How Single Changes in a Nanobody Play Out Against the Toxin RelE

The target is the bacterial addiction module toxin RelE: MENYKPYFAPEFLKQTEKHQHLKKILAKKVRLLCENPYANCKSELLVGELKGLRSARVTKSFRIIFTICEECRNRKFQNLVGCSNTICKEMDLKTTIFLTFGTHDMAYSKKPSIK
The starting nanobody, numbered straight along its chain: EVQLQASGGGLVQAGGSLRLSCAASGRTFRTIQMAWFRQAPGKEREFVTAIRYSGSDTSYTDSVKGRFTISRDNAKNTVYLEMNSLKPEDTAVYYCATTYMNPFEVTEDPSEYNYWGQGTQVTVSS

Predicted structure:
């Protein structure tokens, strides 16, 4: 199976600083979402304002919001995540883009950005 | 697709100072952690220091604490190593390394680093 390369948006990195108690489980989930971002970690497509993005389960209450470059590019969601044409062209199609994570209220309350 | 270029090595007398630089290139690349390792002749590569993307979380091996300082400039995608009070035992090839897989904590394990520079020689004469 091909592995996906991760890209971490600044908001995702910011959340890692806030939730250091989750470091070990997040590391495992990131690896799993790079192995199979469609099937692992209860990956599911979101609806509503976040339509086209995916969520993955970290714990009972924590979620990762992410997208997959090939899926985003195929469905033309680049502007939703703030990816410029230059940035989008330079990413491998097999990239898992980690946008943010947090509790349900926090993870779904912000429009995500790759920047 | 990521290249690391280390520079700034040279010959210096004991007690002297050097500044190493490591520039990363790659248009979509983000250096999550940058580290310096070193390898003296006949010895295994050893961890020297590391810094996270934020710049606020650093780690140093005991033998360099108080003498070496790591810093980074994310706008230039470059990390620096200021080496002061150099000793002959600091003589080594210094390698910079980076990872994009582990944003969560600094690691001293070389197997966790995805990309490596070719190194720059530091020689400290007595």
């Amino acid at each position: 199976m091909e592995n996906y390369k991760p890209y971490f948006a600044p908001e995702f990195l910011k959340q890692t600083e806030k939730h250091q108690h989750l470091k070990k489980i997040l590391a495992k989930k990131v690896r799993l979402l790079c192995e199979n971002p469609y099937a692992n970690c209860k990956s599911e497509l979101l609806v509503g304002e976040l339509k086209g993005l995916r969520s993955a389960r970290v714990t009972k209450s924590f979620r990762i919001i992410f997208t997959i470059c090939e899926e985003c590019r195929n469905r033309k969601f680049q502007n939703l995540v703030g990816c410029s044409n230059t940035i989008c062209k330079e990413m491998d199609l097999k990239t898992t883009i980690f946008l943010t994570f947090g509790t349900h209220d926090m993870a779904y309350s912000k429009k995500p950005s790759i920047k | 697709e990521v290249q690391l270029q280390a520079s700034g090595g040279g010959l210096v007398q004991a007690g002297g100072s050097l500044r190493l630089s490591c520039a990363a290139s790659g248009r979509t690349f983000r250096t999550i952690q940058m580290a310096w390792f070193r390898q003296a002749p006949g010895k295994e590569r050893e961890f020297v220091t590391a810094i996270r993307y934020s710049g606020s979380d650093t780690s140093y091996t005991d033998s360099v604490k108080g003498r070496f300082t790591i810093s980074r400039d994310n706008a230039k995608n470059t990390v620096y190593l200021e080496m002061n009070s150099l000793k002959p035992e600091d003589t080594a090839v210094y390698y910079c390394a980076t990872t994009y897989m582990n944003p969560f904590e600094v690691t001293e394990d070389p197997s966790e680093y995805n990309y490596w520079g070719q190194g720059t020689q530091v020689t400290v004469s007595s």
Every structure here, and every shift in binding, was computed with a structure prediction model; nothing was measured in the lab.

1. The first variant was S111E, late in CDR3. Once it was adopted, the binder was predicted to bind the target as before. S111 had no steady contact with the target, and neither did E111. The change swapped a small polar side chain for a larger, negatively charged one, but the charge found no partner on RelE, which probably explains the flat result. The starting design stayed on as the parent sequence.

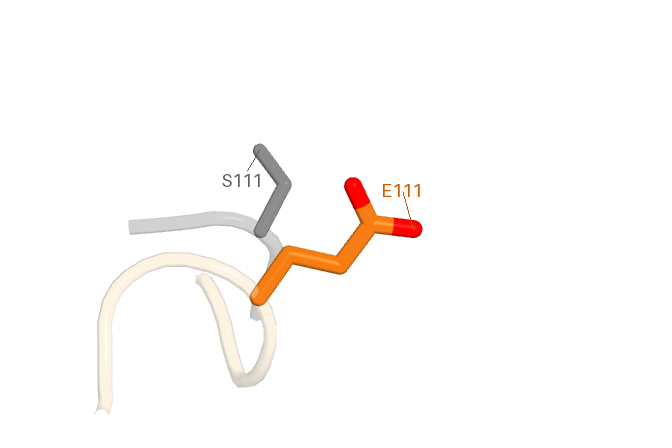
Close-up of S111E, with the old side chain in gray and the new one in orange; target residues would be blue, but none is close enough to be drawn. In every panel, a dashed line is a polar contact in that particular model; a bond that most other predictions lack is treated as absent in the text.

2. Next came T107V, also in CDR3. With this change in place, the parent sequence was expected to be matched as a binder of the target. T107 did not touch RelE in the model, and V107 did not either. Valine is close to threonine in size but lacks its hydroxyl, so this was a modest swap at a position facing no target residue. The parent sequence was kept.

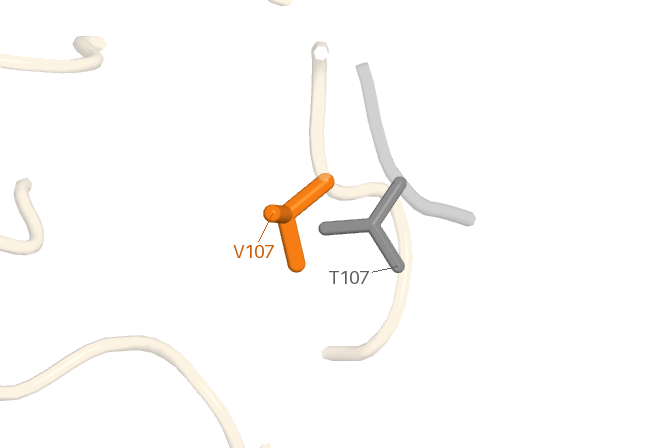
Close-up of T107V, with no target residue close enough to be drawn.

3. The third variant was F104I, near the middle of CDR3. Basically, it was predicted to push binding downward. In the parent, F104 packed against the target's F12, T16, K23, L26, A27 and V30, a largely greasy patch formed by helices. With I104 the model no longer settled on a trustworthy placement, so no new contacts can be read. Isoleucine is hydrophobic too, but it has no aromatic ring, and that loss is the likely problem. The change was dropped.

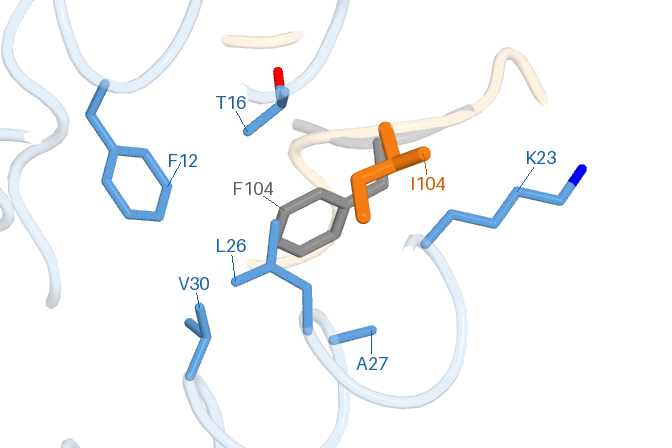
Close-up of F104I, with the target's F12, T16, K23, L26, A27 and V30.

4. T107L returned to the CDR3 position tried in the second variant. In this binder, it was predicted to boost binding. Yet L107, like T107, made no steady contact of its own. The differences lay elsewhere: the binder's M101 now packed against the target's R31 and C34, while R30 lost a hydrogen bond to Y7 and I32 lost its packing on L13. Those shifts go both ways, so the contacts don't really explain the gain. T107L was carried forward, and the design containing it became the parent sequence.

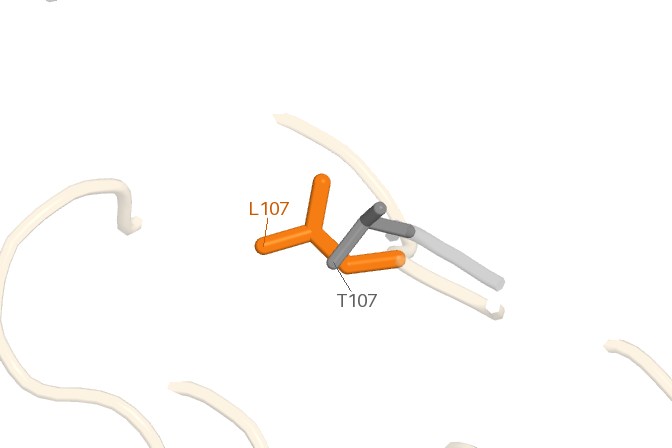
Close-up of T107L, with no target residue close enough to be drawn.

5. R52K was in CDR2. Once it was adopted, the binder was predicted to bind the target as before. R52 formed a salt bridge with the target's E17, and K52 formed one too. Around it, R30 regained hydrogen bonds to Y7 and to the backbone of F8, I32 packed on L13 again, and M101 came away from R31. The simplest inference is that either positive side chain can answer the negative charge of E17. The parent sequence kept its arginine.

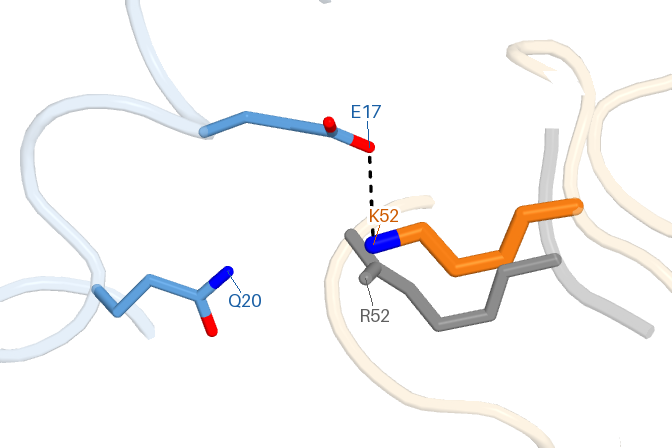
Close-up of R52K, with the target's E17 and Q20.

6. F104W put a larger aromatic at the CDR3 position already tried as isoleucine. With this change, the parent sequence was expected to be matched as a binder of the target. W104 kept all of phenylalanine's packing, on F12, T16, K23, L26, A27 and V30, and added a hydrogen bond to T16. Meanwhile M101 lost its contact with the target's E2. Tryptophan probably held its ground because it is also a broad, mostly hydrophobic aromatic, but the extra hydrogen bond brought no visible gain. F104 stayed.

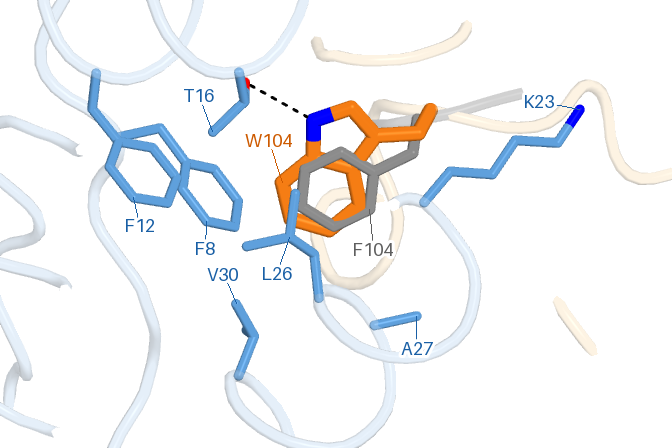
Close-up of F104W, with the target's F8, F12, T16, K23, L26, A27 and V30.

7. F104Y kept the ring and added a hydroxyl. Basically, it was predicted to push binding downward, and by a large margin. The parent's phenylalanine sat among F12, T16, K23, L26, A27 and V30; with Y104, the model gave no dependable placement for the binder, so the new contacts are unknown. Since tyrosine is otherwise so like phenylalanine, the likely culprit is a polar hydroxyl brought to a mainly hydrophobic patch. The parent sequence went on unchanged.

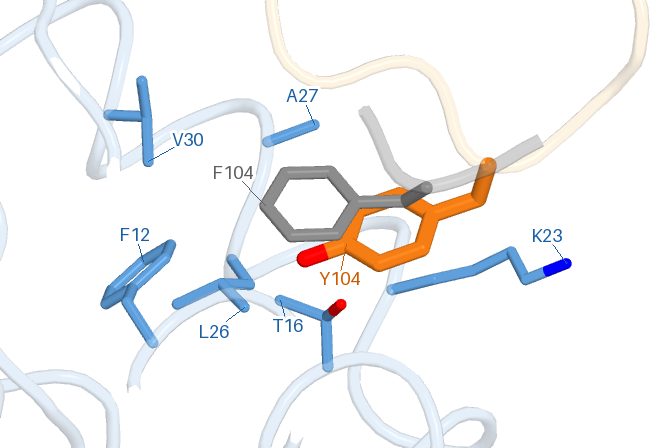
Close-up of F104Y, with the target's F12, T16, K23, L26, A27 and V30.

8. Y115I was at the far end of CDR3. In this binder, it was not predicted to alter binding. Y115 had made a hydrogen bond to the target's K5, and I115, which has no polar group on its side chain, made no steady contact at all. So a contact disappeared without a visible cost, which suggests that this hydrogen bond was contributing little in the model. Y115 was retained.

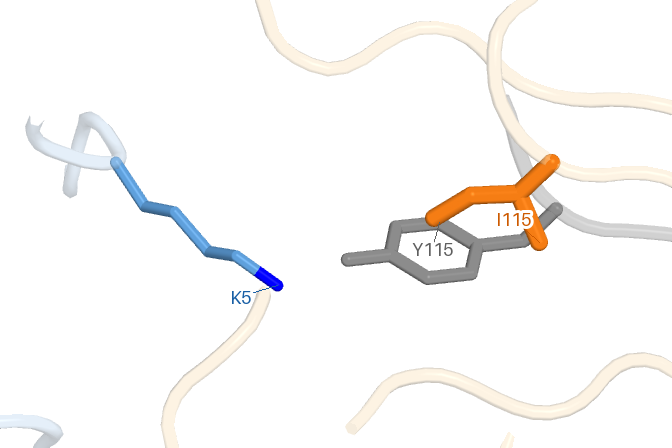
Close-up of Y115I, with the target's K5.

9. R52N went back to the CDR2 arginine. Once it was adopted, the binder was predicted to bind the target more loosely. The salt bridge to E17 gave way to a hydrogen bond from N52 to the same residue. S56 also gained a hydrogen bond to E17, and R30 gained one to Y7, while M101 lost its packing on E2 and R31. Asparagine is shorter and uncharged. Set beside the lysine variant, which held level, this points to the positive charge as the feature that matters here. R52 remained in place.

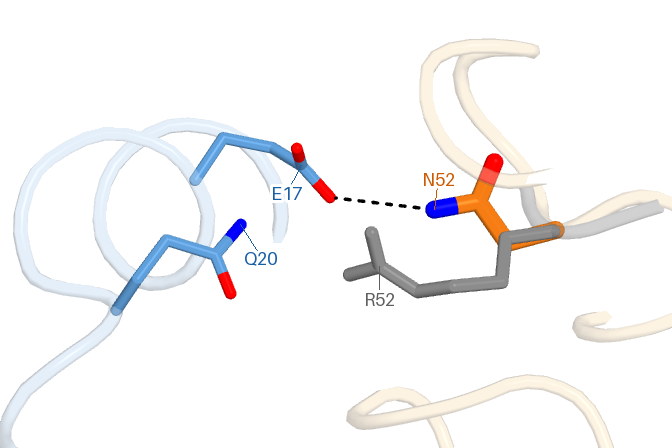
Close-up of R52N, with the target's E17 and Q20.

10. F104L tried another aliphatic side chain on the same helical patch. With it in place, the parent sequence was expected to be much the better binder of the target. F104's packing on F12, T16, K23, L26, A27 and V30 could not be compared with anything new, because the model again lacked a reliable pose. Leucine is hydrophobic but, like isoleucine, has no ring. It seems that greasiness alone doesn't satisfy this site. The parent sequence was kept.

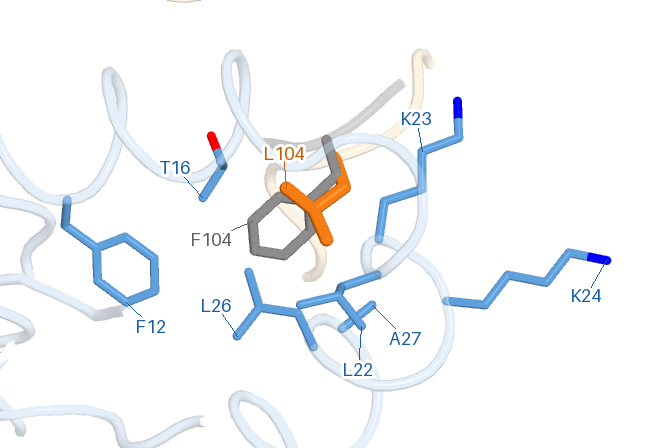
Close-up of F104L, with the target's F12, T16, L22, K23, K24, L26 and A27.

11. Y53W was in CDR2, next door to R52. Basically, it was predicted to push binding upward. Y53 packed on the target's L13, and W53 packed on the same leucine; the only listed loss was M101's contact with E2. One plausible reason is that tryptophan offers a larger aromatic surface to a hydrophobic neighbor, though the contact list itself shows nothing new. The change was carried forward, so the parent sequence now held both T107L and Y53W.

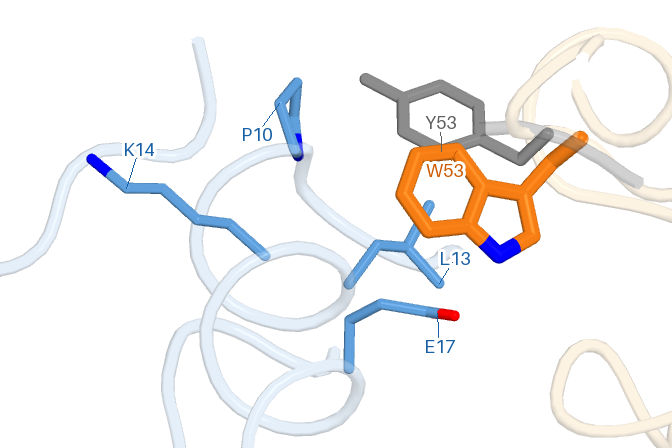
Close-up of Y53W, with the target's P10, L13, K14 and E17.

12. F29W was in CDR1. In this binder, it was predicted to boost binding. F29 had made no steady contact, whereas W29 packed on the target's Y7, E90 and M91. Nearby, R27 gained a hydrogen bond to the backbone of E90, and R30 packed on K5, though that put two positive charges close together. The larger aromatic probably helped by reaching a surface that phenylalanine had left uncovered. F29W was carried forward, joining T107L and Y53W in the parent sequence.

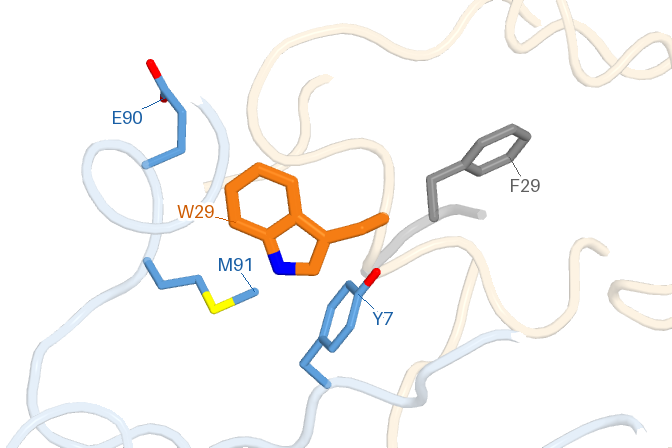
Close-up of F29W, with the target's Y7, E90 and M91.

13. S54T added a single methyl group in CDR2. Once it was adopted, the binder was predicted to bind the target as before. S54 had no steady contact, and T54 did no more than graze E17, a residue already engaged by R52. So small an increase in size probably offered too little new surface to matter. The parent sequence kept S54.

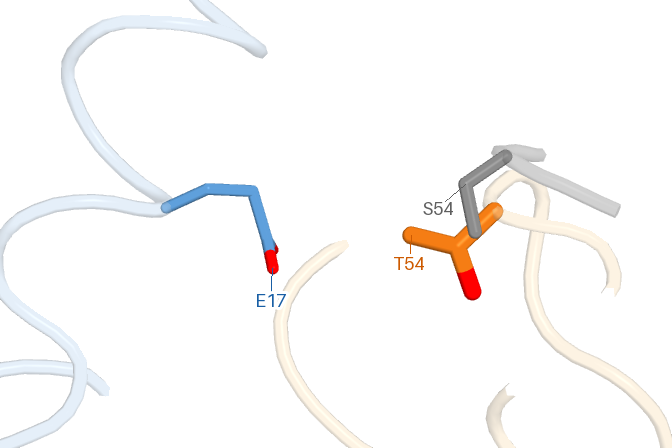
Close-up of S54T, with the target's E17.

14. Q33N shortened a polar side chain in CDR1. With this change, the parent sequence was expected to be matched as a binder of the target. Neither Q33 nor N33 touched RelE steadily. W29 did lose its packing on E90, but with no predicted penalty, so that one contact doesn't appear to be decisive. Q33 stayed.

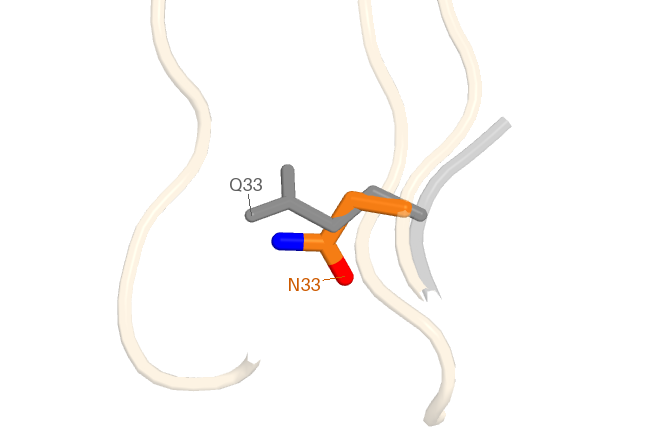
Close-up of Q33N, with no target residue close enough to be drawn.

15. R27Q removed a positive charge from CDR1. Basically, it was predicted to push binding nowhere. R27 had made a hydrogen bond to the backbone of E90 and a salt bridge with D92. Q27 kept the first and, being uncharged, lost the second. The parent's R30 also formed a salt bridge with D92, which may be why the loss went unnoticed. R27 was kept.

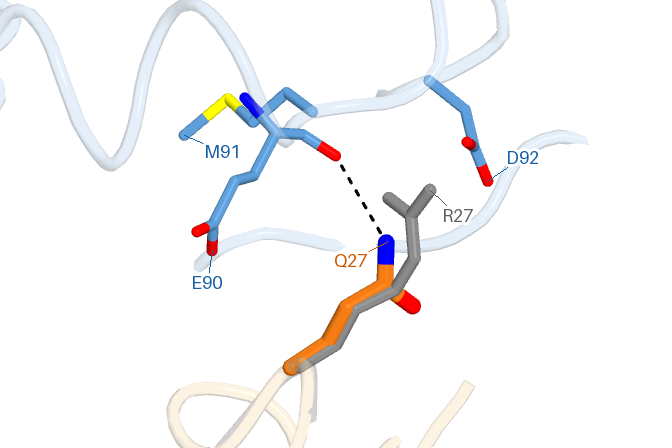
Close-up of R27Q, with the target's E90, M91 and D92.

16. D109R reversed a charge in CDR3. In this binder, it was not predicted to alter binding. Neither D109 nor R109 had a steady contact with the target, although M101 lost its packing on R31. Even a full charge reversal probably counts for little where no target residue is near enough to respond. The parent sequence kept D109.

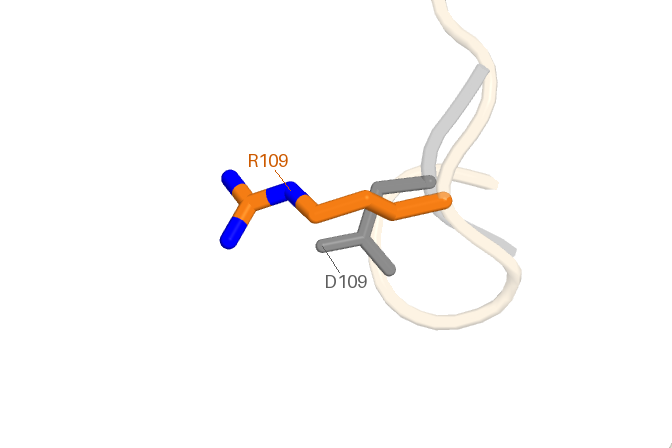
Close-up of D109R, with no target residue close enough to be drawn.

17. F104Y was tried a second time, now alongside T107L, Y53W and F29W. Once it was adopted, the binder was predicted to bind the target far more loosely. This time the contacts could be read: Y104 still packed on T16, K23, L26 and A27, but no longer on F12 or V30. E1 gained a salt bridge with K5, while E105 lost one with K24 and M101 left R31. The lost hydrophobic partners again fit the idea that the hydroxyl is unwelcome. F104 stayed.

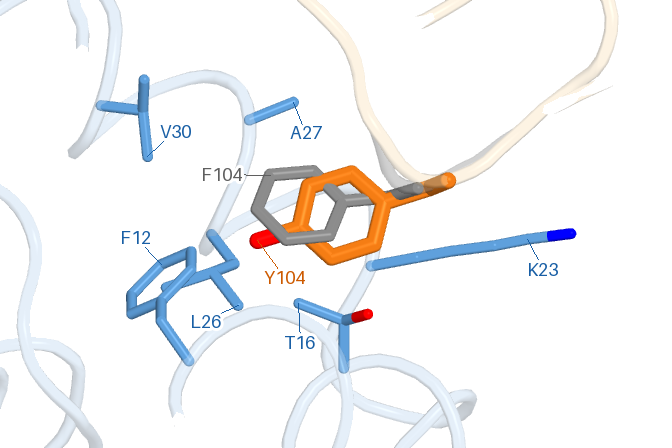
Close-up of F104Y in the later parent sequence, with the target's F12, T16, K23, L26, A27 and V30.

The best design overall carried T107L, Y53W and F29W, and it was predicted to bind far better than the starting nanobody: EVQLQASGGGLVQAGGSLRLSCAASGRTWRTIQMAWFRQAPGKEREFVTAIRWSGSDTSYTDSVKGRFTISRDNAKNTVYLEMNSLKPEDTAVYYCATTYMNPFEVLEDPSEYNYWGQGTQVTVSS

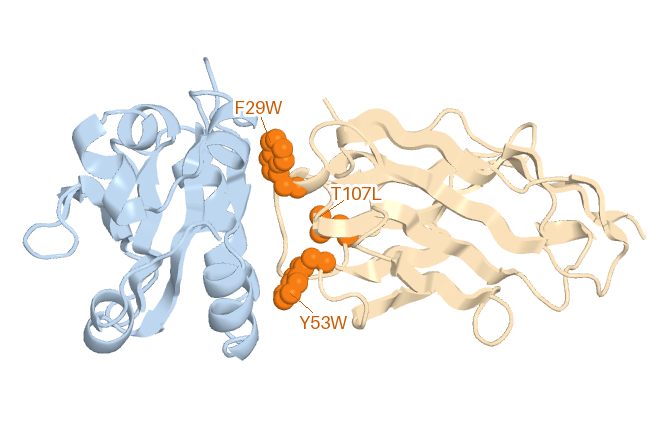
The whole final complex, with the target in pale blue, the binder in pale orange, and the side chains that differ from the start as orange spheres.

So what does RelE want from a binder like this? The predictions favor a large aromatic at position 104, set against F12, T16, K23, L26, A27 and V30. Phenylalanine and tryptophan came out level, while isoleucine, leucine and tyrosine all lost ground, so aliphatic replacements and an added hydroxyl are both best avoided there.

At position 52 they favor a positive charge facing E17: arginine and lysine were equivalent, and uncharged asparagine was weaker. Tryptophan was favored at position 53, against L13, and at position 29, where it covered Y7, E90 and M91. Each of those gains came from a single change, though no other replacement was tried at either position.

Leucine at 107 also helped, while valine, tested in the starting design, did not. Neither touched the target, so that lesson is an observation without a clear mechanism. The single changes tried at 33, 54, 109 and 111, where the parent side chains had no steady contact, made no predicted difference. Nor did losing the polar contacts of Y115 with K5 or of R27 with D92. A contact on the list, then, is not proof that it matters. For this target, the predictions favor protecting F104 and the charge at 52 first, then looking for places where a broad aromatic can cover exposed hydrophobic surface.